User: The target is the archaeal large ribosomal subunit protein uL13: MVTVIDGRNLIHGRLASVVAERIMDGEEIVVLNAEAIVITGVKEQVFADFKAKVDRGDTTKRKGPFYPRRADLLFKRCVRGMIPWTTTSGRDAYRRLHVFVGTPKQFQDCEKERPEEACRKITGKYTTLGAVSKFLGSNVR

The starting binder is an antibody Fv: VH: QVQLVQSGAEVKKPGASVKVSCKAFGYISDYARRHWVRQAPGQGLEWVGWIKLHNGNTNYAQKFQGRVTMTRDTSISTAYMELSRLRSDDTAVYYCARFRRLRQSLDIWGQGTMVTVSS VL: DIQMTQSPSSVSASVGDRVTIACRASESISDALNWYQQRPGKAPQLLIYAASSLQSGVPSRFSGSGSGTDFTLTINSLQPEDFATYYCQQSYRYPFTFGGGTKLEIK

Computed backbone of the complex, before any changes:
């Protein structure tokens, strides 16, 4: 059984937390429209925070882990940071998570969930994971 | 906004059985364990066991093994706990609660179901 | 089974006081220790998980500390709504076990 989540306008940190718990419980999850996931906060600060993670993982420095720039991989990496990745159960959970930019054809007509915990009224400044990805130099929207 | 709602109070005679329901409102994953905890009047909390709604897997405290049966109906997000061969010392409030695996804690509790066993 | 011992069994304190509740496990449980608050006639509510992590929506005057066998719940600047019974609970292994509870009376 595969759960399909439409990521559009869902709050990044809240959605990642929900997904982390559910994949650890054994659920297989697809997250669509990762580029439209919302990150609350001042755009410039959010960009700087993600840039710092990329800079720590720069392979030319030979220090720190590689950090992705694509929106789908950015979301998946955020979830990885919330699970016990180094354990067998954490790795198996991570394999149950599939994230996409946009909506692949096979998921266009399926029922999609929008977790209530990640559905919050956005009253302040925000950006999207797609905007972060573009800022980091990704060619994928 | 997520909540667990339990069935109403029950009065039973010794030797009977009782079945308590625990329905989820809002999203709770069927893969999450739903725990049962009881509290005798004026007493502390005692773990009874859990059920995983997705596959029906259970784990019972040894004290209740052979008398407790936990079941579920995934179509209505409901867990059930049945306790048989009731005794007066089974008189308690029975709670269901959601287990968070990463936090290893019971974060959402039902309102409780009073079960009174009297001769 | 892992036995959980709470002390004191009851405490009487005034609004604004600092209250400390102890919980001891019969063997090491690492940080797998939760604290619950139960108001009269109500279900327990999670306060602290993983020994020291504050549950969402819980006031910052609550704090937890400890690891291994000795754990502490602290309430800074006690408020009238804190009148309740407090339970520690280990989640290190099944069966989950609870402390005997600490009844906090505000006077």
């Amino acid at each position: 059984m595969v759960t399909v989540i439409d990521g559009r306008n869902l709050i990044h940190g809240r959605l990642a937390s929900v997904v982390a718990e559910r994949i650890m419980d054994g659920e297989e999850i697809v997250v669509l429209n990762a580029e439209a996931i919302v990150i609350t906060g001042v755009k410039e600060q959010v960009f700087a925070d993600f840039k710092a993670k990329v800079d720590r993982g720069d392979t030319t420095k030979r220090k720190g882990p590689f950090y992705p720039r694509r929106a789908d991989l950015l979301f998946k990496r955020c979830v990885r940071g919330m699970i016990p990745w180094t354990t067998t159960s954490g790795r198996d959970a991570y394999r149950r998570l599939h994230v996409f930019v946009g909506t692949p054809k096979q998921f266009q007509d399926c029922e999609k969930e929008r977790p209530e915990e990640a559905c919050r009224k956005i009253t302040g400044k925000y950006t999207t994971l797609g905007a972060v990805s573009k800022f980091l130099g990704s060619n994928v929207r | 906004q997520v909540q667990l709602v339990q069935s109403g109070a029950e009065v039973k005679k010794p030797g009977a059985s009782v079945k308590v329901s625990c329905k989820a409102f809002g999203y709770i994953s069927d893969y999450a364990r739903r725990h049962w905890v009881r509290q005798a009047p004026g007493q502390g909390l005692e773990w009874v066991g859990w059920i995983k709604l997705h596959n029906g897997n259970t784990n019972y405290a040894q004290k209740f093994q052979g008398r407790v049966t936990m079941t579920r109906d995934t179509s209505i997000s409901t867990a059930y706990m049945e306790l048989s061969r009731l005794r007066s010392d089974d008189t308690a409030v029975y709670y269901c609660a959601r287990f968070r695996r990463l936090r290893q804690s019971l974060d959402i509790w039902g309102q409780g179901t009073m079960v009174t066993v009297s001769s | 089974d892992i036995q959980m011992t709470q002390s004191p069994s009851s405490v009487s304190a005034s609004v604004g006081d600092r209250v400390t509740i102890a919980c001891r496990a019969s063997e090491s449980i690492s940080d797998a220790l939760n604290w619950y608050q139960q108001r009269p006639g109500k279900a327990p509510q999670l306060l602290i998980y993983a020994a020291s992590s504050l549950q969402s929506g819980v006031p910052s005057r609550f704090s937890g500390s400890g690891s291994g066998t000795d754990f502490t719940l602290t309430i800074n600047s006690l408020q009238p709504e804190d009148f309740a019974t407090y339970y520690c609970q280990q989640s290190y292994r099944y069966p989950f076990t609870f402390g005997g509870g600490t009844k906090l009376e505000i006077k």

Where do they meet?

Expert: The site centres on a target helix carrying A20, E21, R22, M24 and D25, with G26, E27 and I83 in nearby loops. Every structure and binding outcome here is computed rather than measured. Numbering runs sequentially along each chain, and binder residues are marked VH or VL.

In CDR-H1, VH Y27 hydrogen-bonds to target R22 and E27, VH S29 bonds to E27, and VH Y31 lies across D25, G26 and E27. VH K52 in CDR-H2 reaches target D25. In CDR-H3, VH R100, R101 and L102 gather around target E21, with the leucine also touching A20, M24 and I83.

User: Do VH S29R, K52N and R101F undermine what the starting design does well?

Expert: Yes, they are predicted to undermine it. The old side chains hydrogen-bond to target E27 and the backbones of D25 and M24, respectively. The variant cannot be placed reliably, so losing those bonds is only a plausible explanation. The starting design stays.

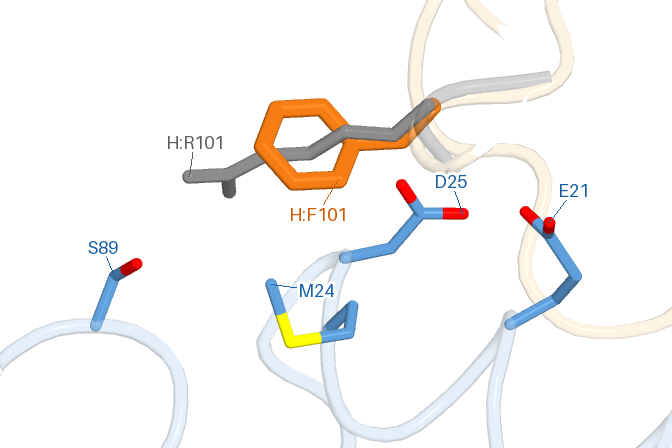
VH R101F is overlaid on the earlier pose near target E21, M24 and D25, with the old side chain gray, the new one orange and target residues blue. Throughout, dashed lines are the polar contacts of just the one model drawn; the discussion ignores those that don't recur across predictions.

User: True or false: VH D30S, R101K and R103Y make a weaker binder.

Expert: False, predicted binding becomes much stronger. VH R101 bonded to target E21 and M24, whereas the lysine rests against M24 and D25, with a backbone hydrogen bond to D25. VH Y103 lies against target E21, which the arginine only grazed. VH R100 gives up its packing on E21, and VH L102 its backbone bond there.

VH position 30 has no lasting contact either way, though removing its negative charge may suit this acidic site. No swap can take sole credit, and all three carry forward in the best design so far.

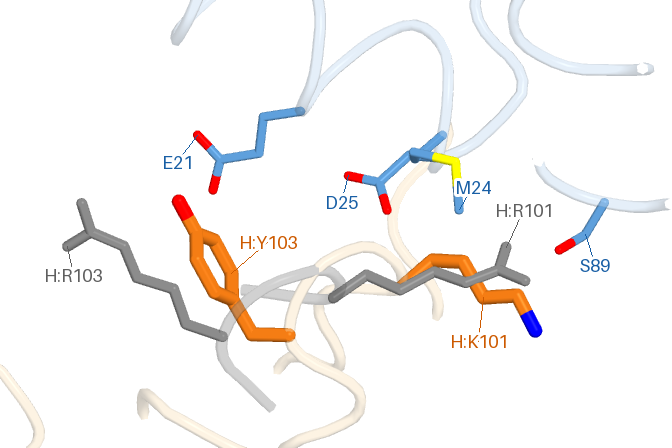
VH R101K and R103Y are shown with target E21, M24 and D25.

User: How do VH K101R and Y103L affect the thermodynamic favourability of binding?

Expert: It is predicted to fall sharply. The swaps replace the lysine on target M24 and D25 and the ring on E21. No dependable pose emerges, but arginine's broader tip may fit poorly, and leucine lacks tyrosine's flat face.

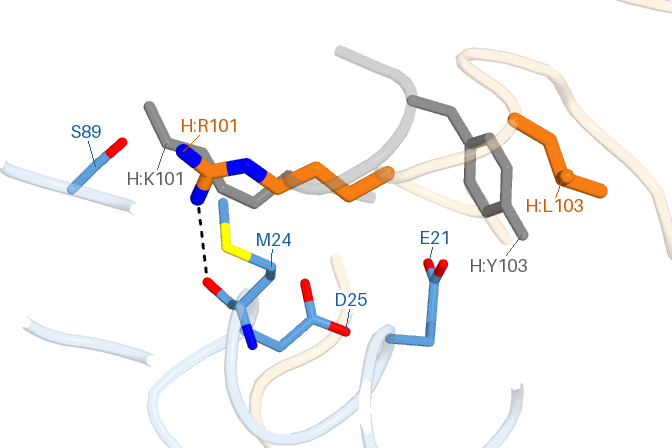
VH K101R and Y103L appear beside target E21, M24 and D25.

User: Do VH F99N and R100K undermine the best design so far?

Expert: Yes, severely, in the prediction. VH F99 only brushes target D25, while VH R100 forms a salt bridge with E21. The new contacts are uncertain. Lysine keeps the charge, so arginine's reach may matter, or the phenylalanine may support the loop's shape.

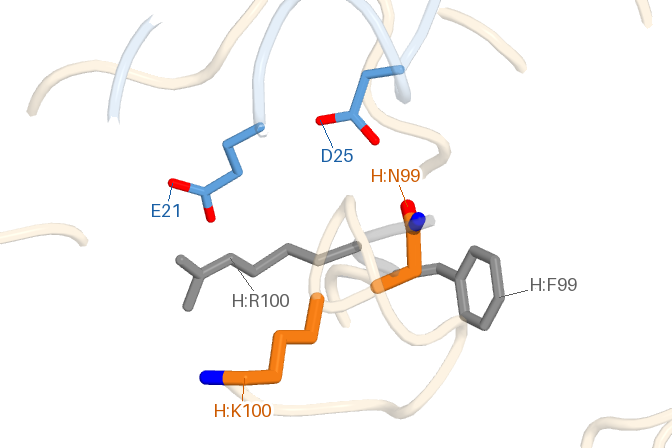
VH F99N and R100K are superimposed on the earlier pose near target E21 and D25.

User: True or false: VH S30N with K101R weakens binding.

Expert: True, modelled binding is far weaker, with no trustworthy pose. VH S30 has no stable target contact, so suspicion falls on replacing the lysine against target M24 and D25. Positive charge alone may not suffice there, although the asparagine could also disturb CDR-H1.

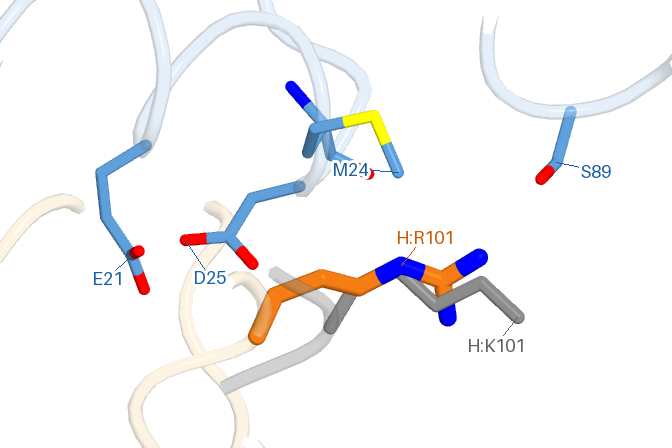
VH K101R is shown with target E21, M24 and D25.

User: What happens to the favourability of binding with VH Y31H and K101H?

Expert: Computed favourability drops steeply. Histidine offers less surface than the tyrosine spanning target D25 to E27. It is also shorter than lysine and mostly neutral, probably a poorer partner for D25. These are inferences, since the variant's placement is unresolved.

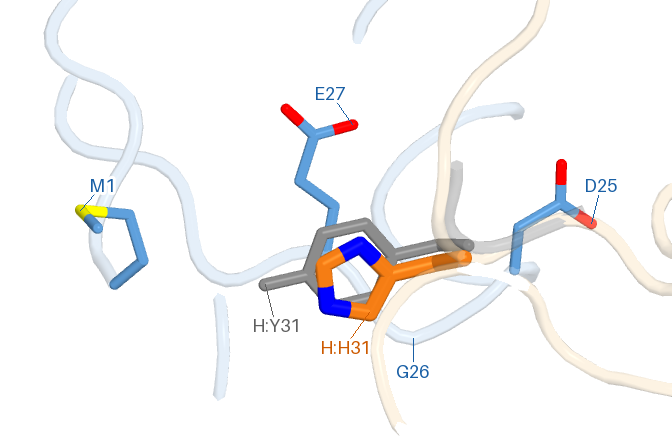
VH Y31H is laid onto the earlier pose beside target D25, G26 and E27.

User: Do VH Y31A and K101M undercut what already works?

Expert: Yes, they are expected to weaken binding greatly. Alanine removes the ring lying across target G26 and its neighbours. Methionine roughly keeps lysine's length for M24 but brings no charge to D25. Either loss could matter, and there is no reliable pose to consult.

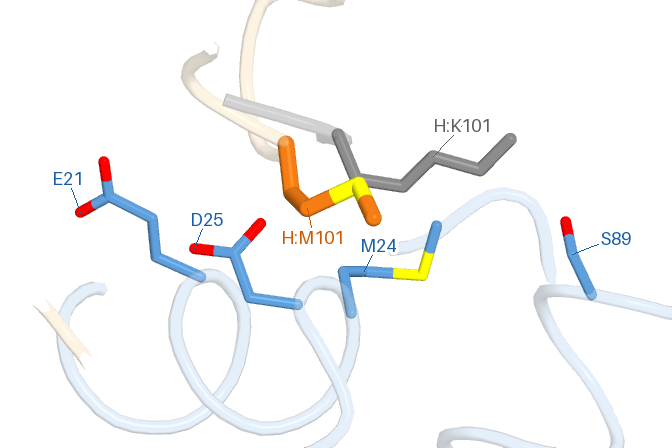
VH K101M is overlaid on the earlier pose near target M24 and D25.

User: True or false: VH Y31S and L102Y loosen the binder's hold.

Expert: True, the predicted hold is much weaker. VH L102 sits in a largely nonpolar patch formed by target A20, M24, I83 and the side of E21. The new geometry is unclear, but tyrosine may be too bulky there, while serine cannot cover target D25 to E27 as a ring does.

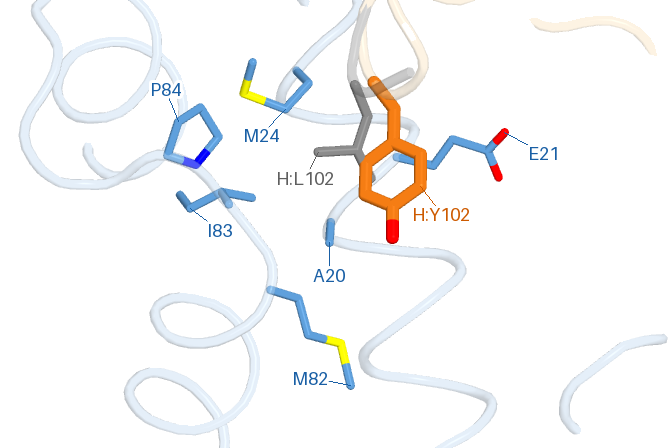
VH L102Y is set on the earlier pose among target A20, E21, M24 and I83.

User: How does favourability respond to VH Y31N, K52N and L102M?

Expert: It goes far down in the calculation, leaving no convincing pose. VH K52 only skims target D25 here, so the likelier costs are losing the ring over D25 to E27 and trading branched leucine for flexible methionine against M24 and I83.

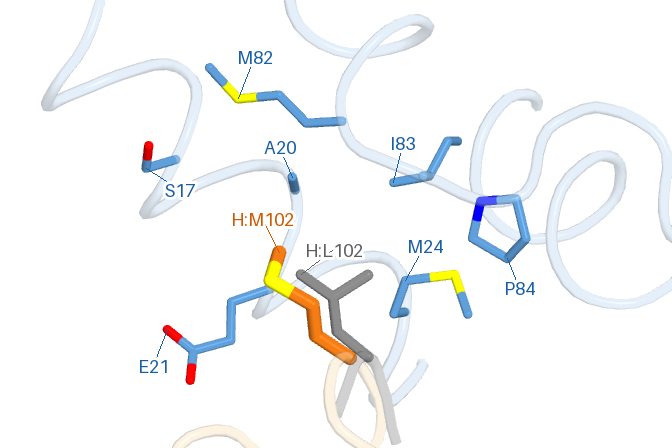
VH L102M is superimposed on the earlier pose by target A20, E21, M24 and I83.

User: Do VH Y27D and Y31K undermine the best design so far?

Expert: Yes, predicted binding suffers badly. VH Y27 lightly touches target R22 and E27, and VH Y31 covers D25 to E27. The new charges might seem to complement target R22 and E27, but no credible pose supports such pairing. Aromatic surface may be worth more here.

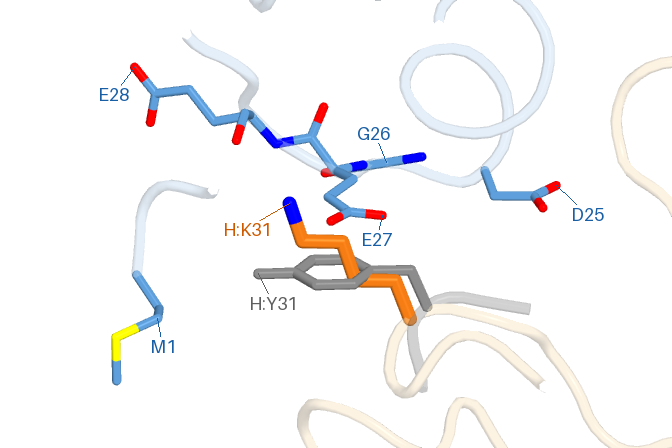
VH Y31K is laid onto the earlier pose near target D25, G26 and E27.

User: True or false: VH K52N and Y103K make a weaker binder.

Expert: True, it is predicted to be far weaker. The swaps affect a glancing contact with target D25 and the ring against E21. Lysine could in principle pair with that glutamate, but the variant has no clear placement. Losing tyrosine's packing is a plausible cost, though VH K52N may contribute.

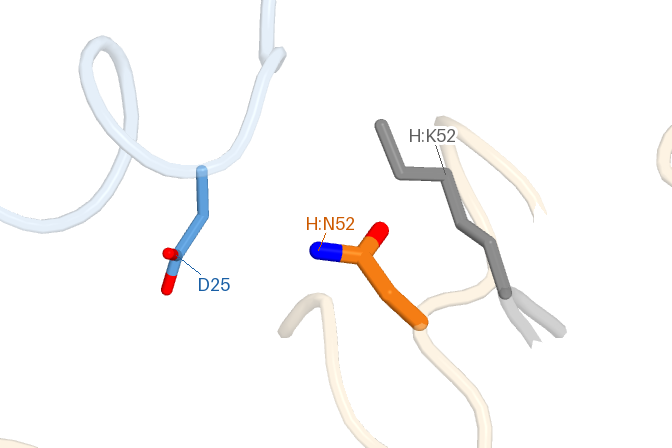
VH K52N is shown beside target D25.

User: How is favourability affected by VH S105N and VL S53T?

Expert: It goes up in the prediction. Neither position, in CDR-H3 and CDR-L2 respectively, keeps a contact with the target before or after, so their contacts do not explain the gain. An effect on loop shape is possible. Both swaps join the best design so far.

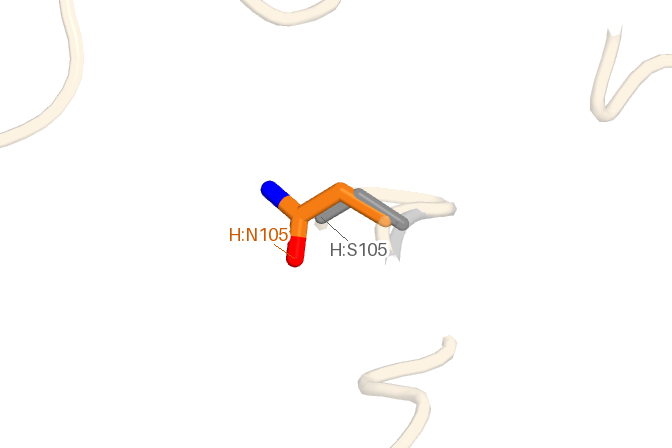
VH S105N is shown with no target residue close enough to draw.

User: Do VH Y27K, A32N and K101H undermine that design?

Expert: Yes, computed binding is much poorer, and the pose is uncertain. In that design VH Y27 rests on target R22 and hydrogen-bonds to it, so a lysine might be repelled. Asparagine adds bulk where VH A32 just reaches target D25, and histidine may lose lysine's fit along M24 and D25.

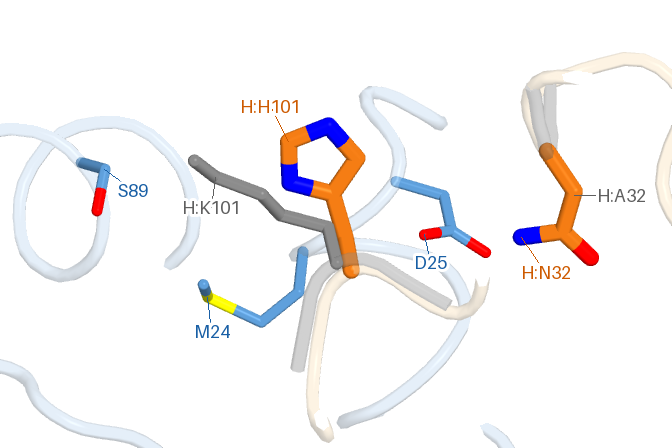
VH K101H and A32N are overlaid on the earlier pose near target M24 and D25.

User: True or false: VH Y27F, K101D and L102F weaken binding.

Expert: True, by a wide predicted margin. VH Y27F removes the hydroxyl available to target R22, VH K101D puts an acid beside D25, and VH L102F may crowd M24 and I83. Without a dependable pose, all remain possible causes.

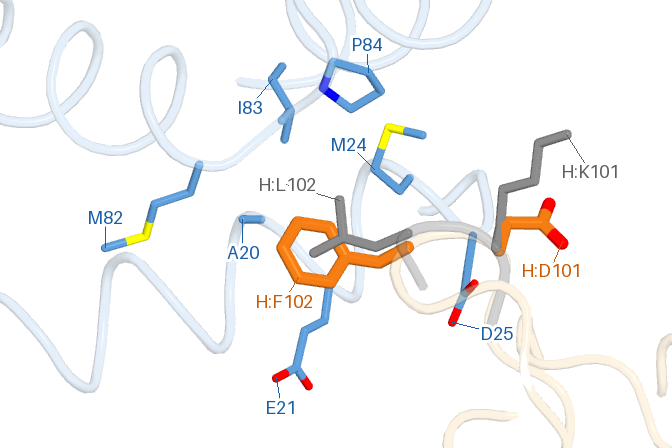
VH L102F and K101D appear with target A20, M24, D25 and I83.

User: What do VH K101R and Y103R do to the favourability of binding?

Expert: They lower it greatly in the model. Both restore starting residues. VH R101 still leans on target M24 and, like VH L102, regains a backbone hydrogen bond to E21, but the lysine's D25 contacts vanish. VH R103 only grazes target S17 and E21. Since VH S30 stays, this suggests that the lysine and tyrosine matter as a pair, without separating their roles.

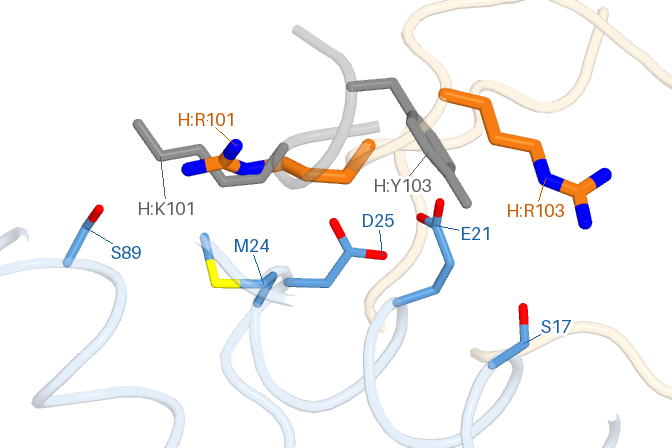
VH K101R and Y103R are shown with target S17, E21, M24 and D25.

User: Which design is best overall?

Expert: The one carrying VH D30S, R101K, R103Y and S105N with VL S53T. It is predicted to bind far better than the start, with moderate confidence in its interface.

Its sequence is: VH: QVQLVQSGAEVKKPGASVKVSCKAFGYISSYARRHWVRQAPGQGLEWVGWIKLHNGNTNYAQKFQGRVTMTRDTSISTAYMELSRLRSDDTAVYYCARFRKLYQNLDIWGQGTMVTVSS VL: DIQMTQSPSSVSASVGDRVTIACRASESISDALNWYQQRPGKAPQLLIYAASTLQSGVPSRFSGSGSGTDFTLTINSLQPEDFATYYCQQSYRYPFTFGGGTKLEIK

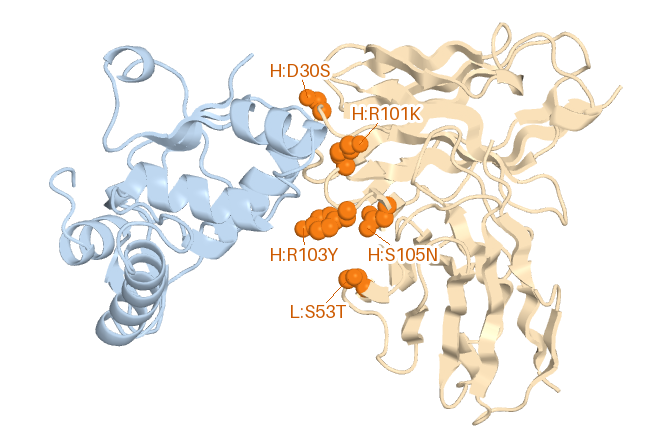
The whole final complex shows the target in pale blue, the binder in pale orange and the side chains changed from the start as orange spheres.

User: What does this target want from a binder?

Expert: The predictions favour a CDR-H3 with lysine at VH 101 along target M24 and D25, leucine at VH 102 against A20, E21, M24 and I83, and tyrosine at VH 103 on E21. They also favour keeping VH Y31 across target D25 to E27, along with hydrogen bonds from VH Y27 to R22, VH S29 to E27 and VH K52 to the D25 backbone.

They disfavour variants that shrink VH Y31, put aromatic rings at VH 102 or replace VH K101, even with arginine. Although the site is acidic, variants that trade its contacting tyrosines for positive residues also fare poorly. All these swaps come in combinations, so each preference is an inference, but together they point to side-chain shape mattering alongside charge.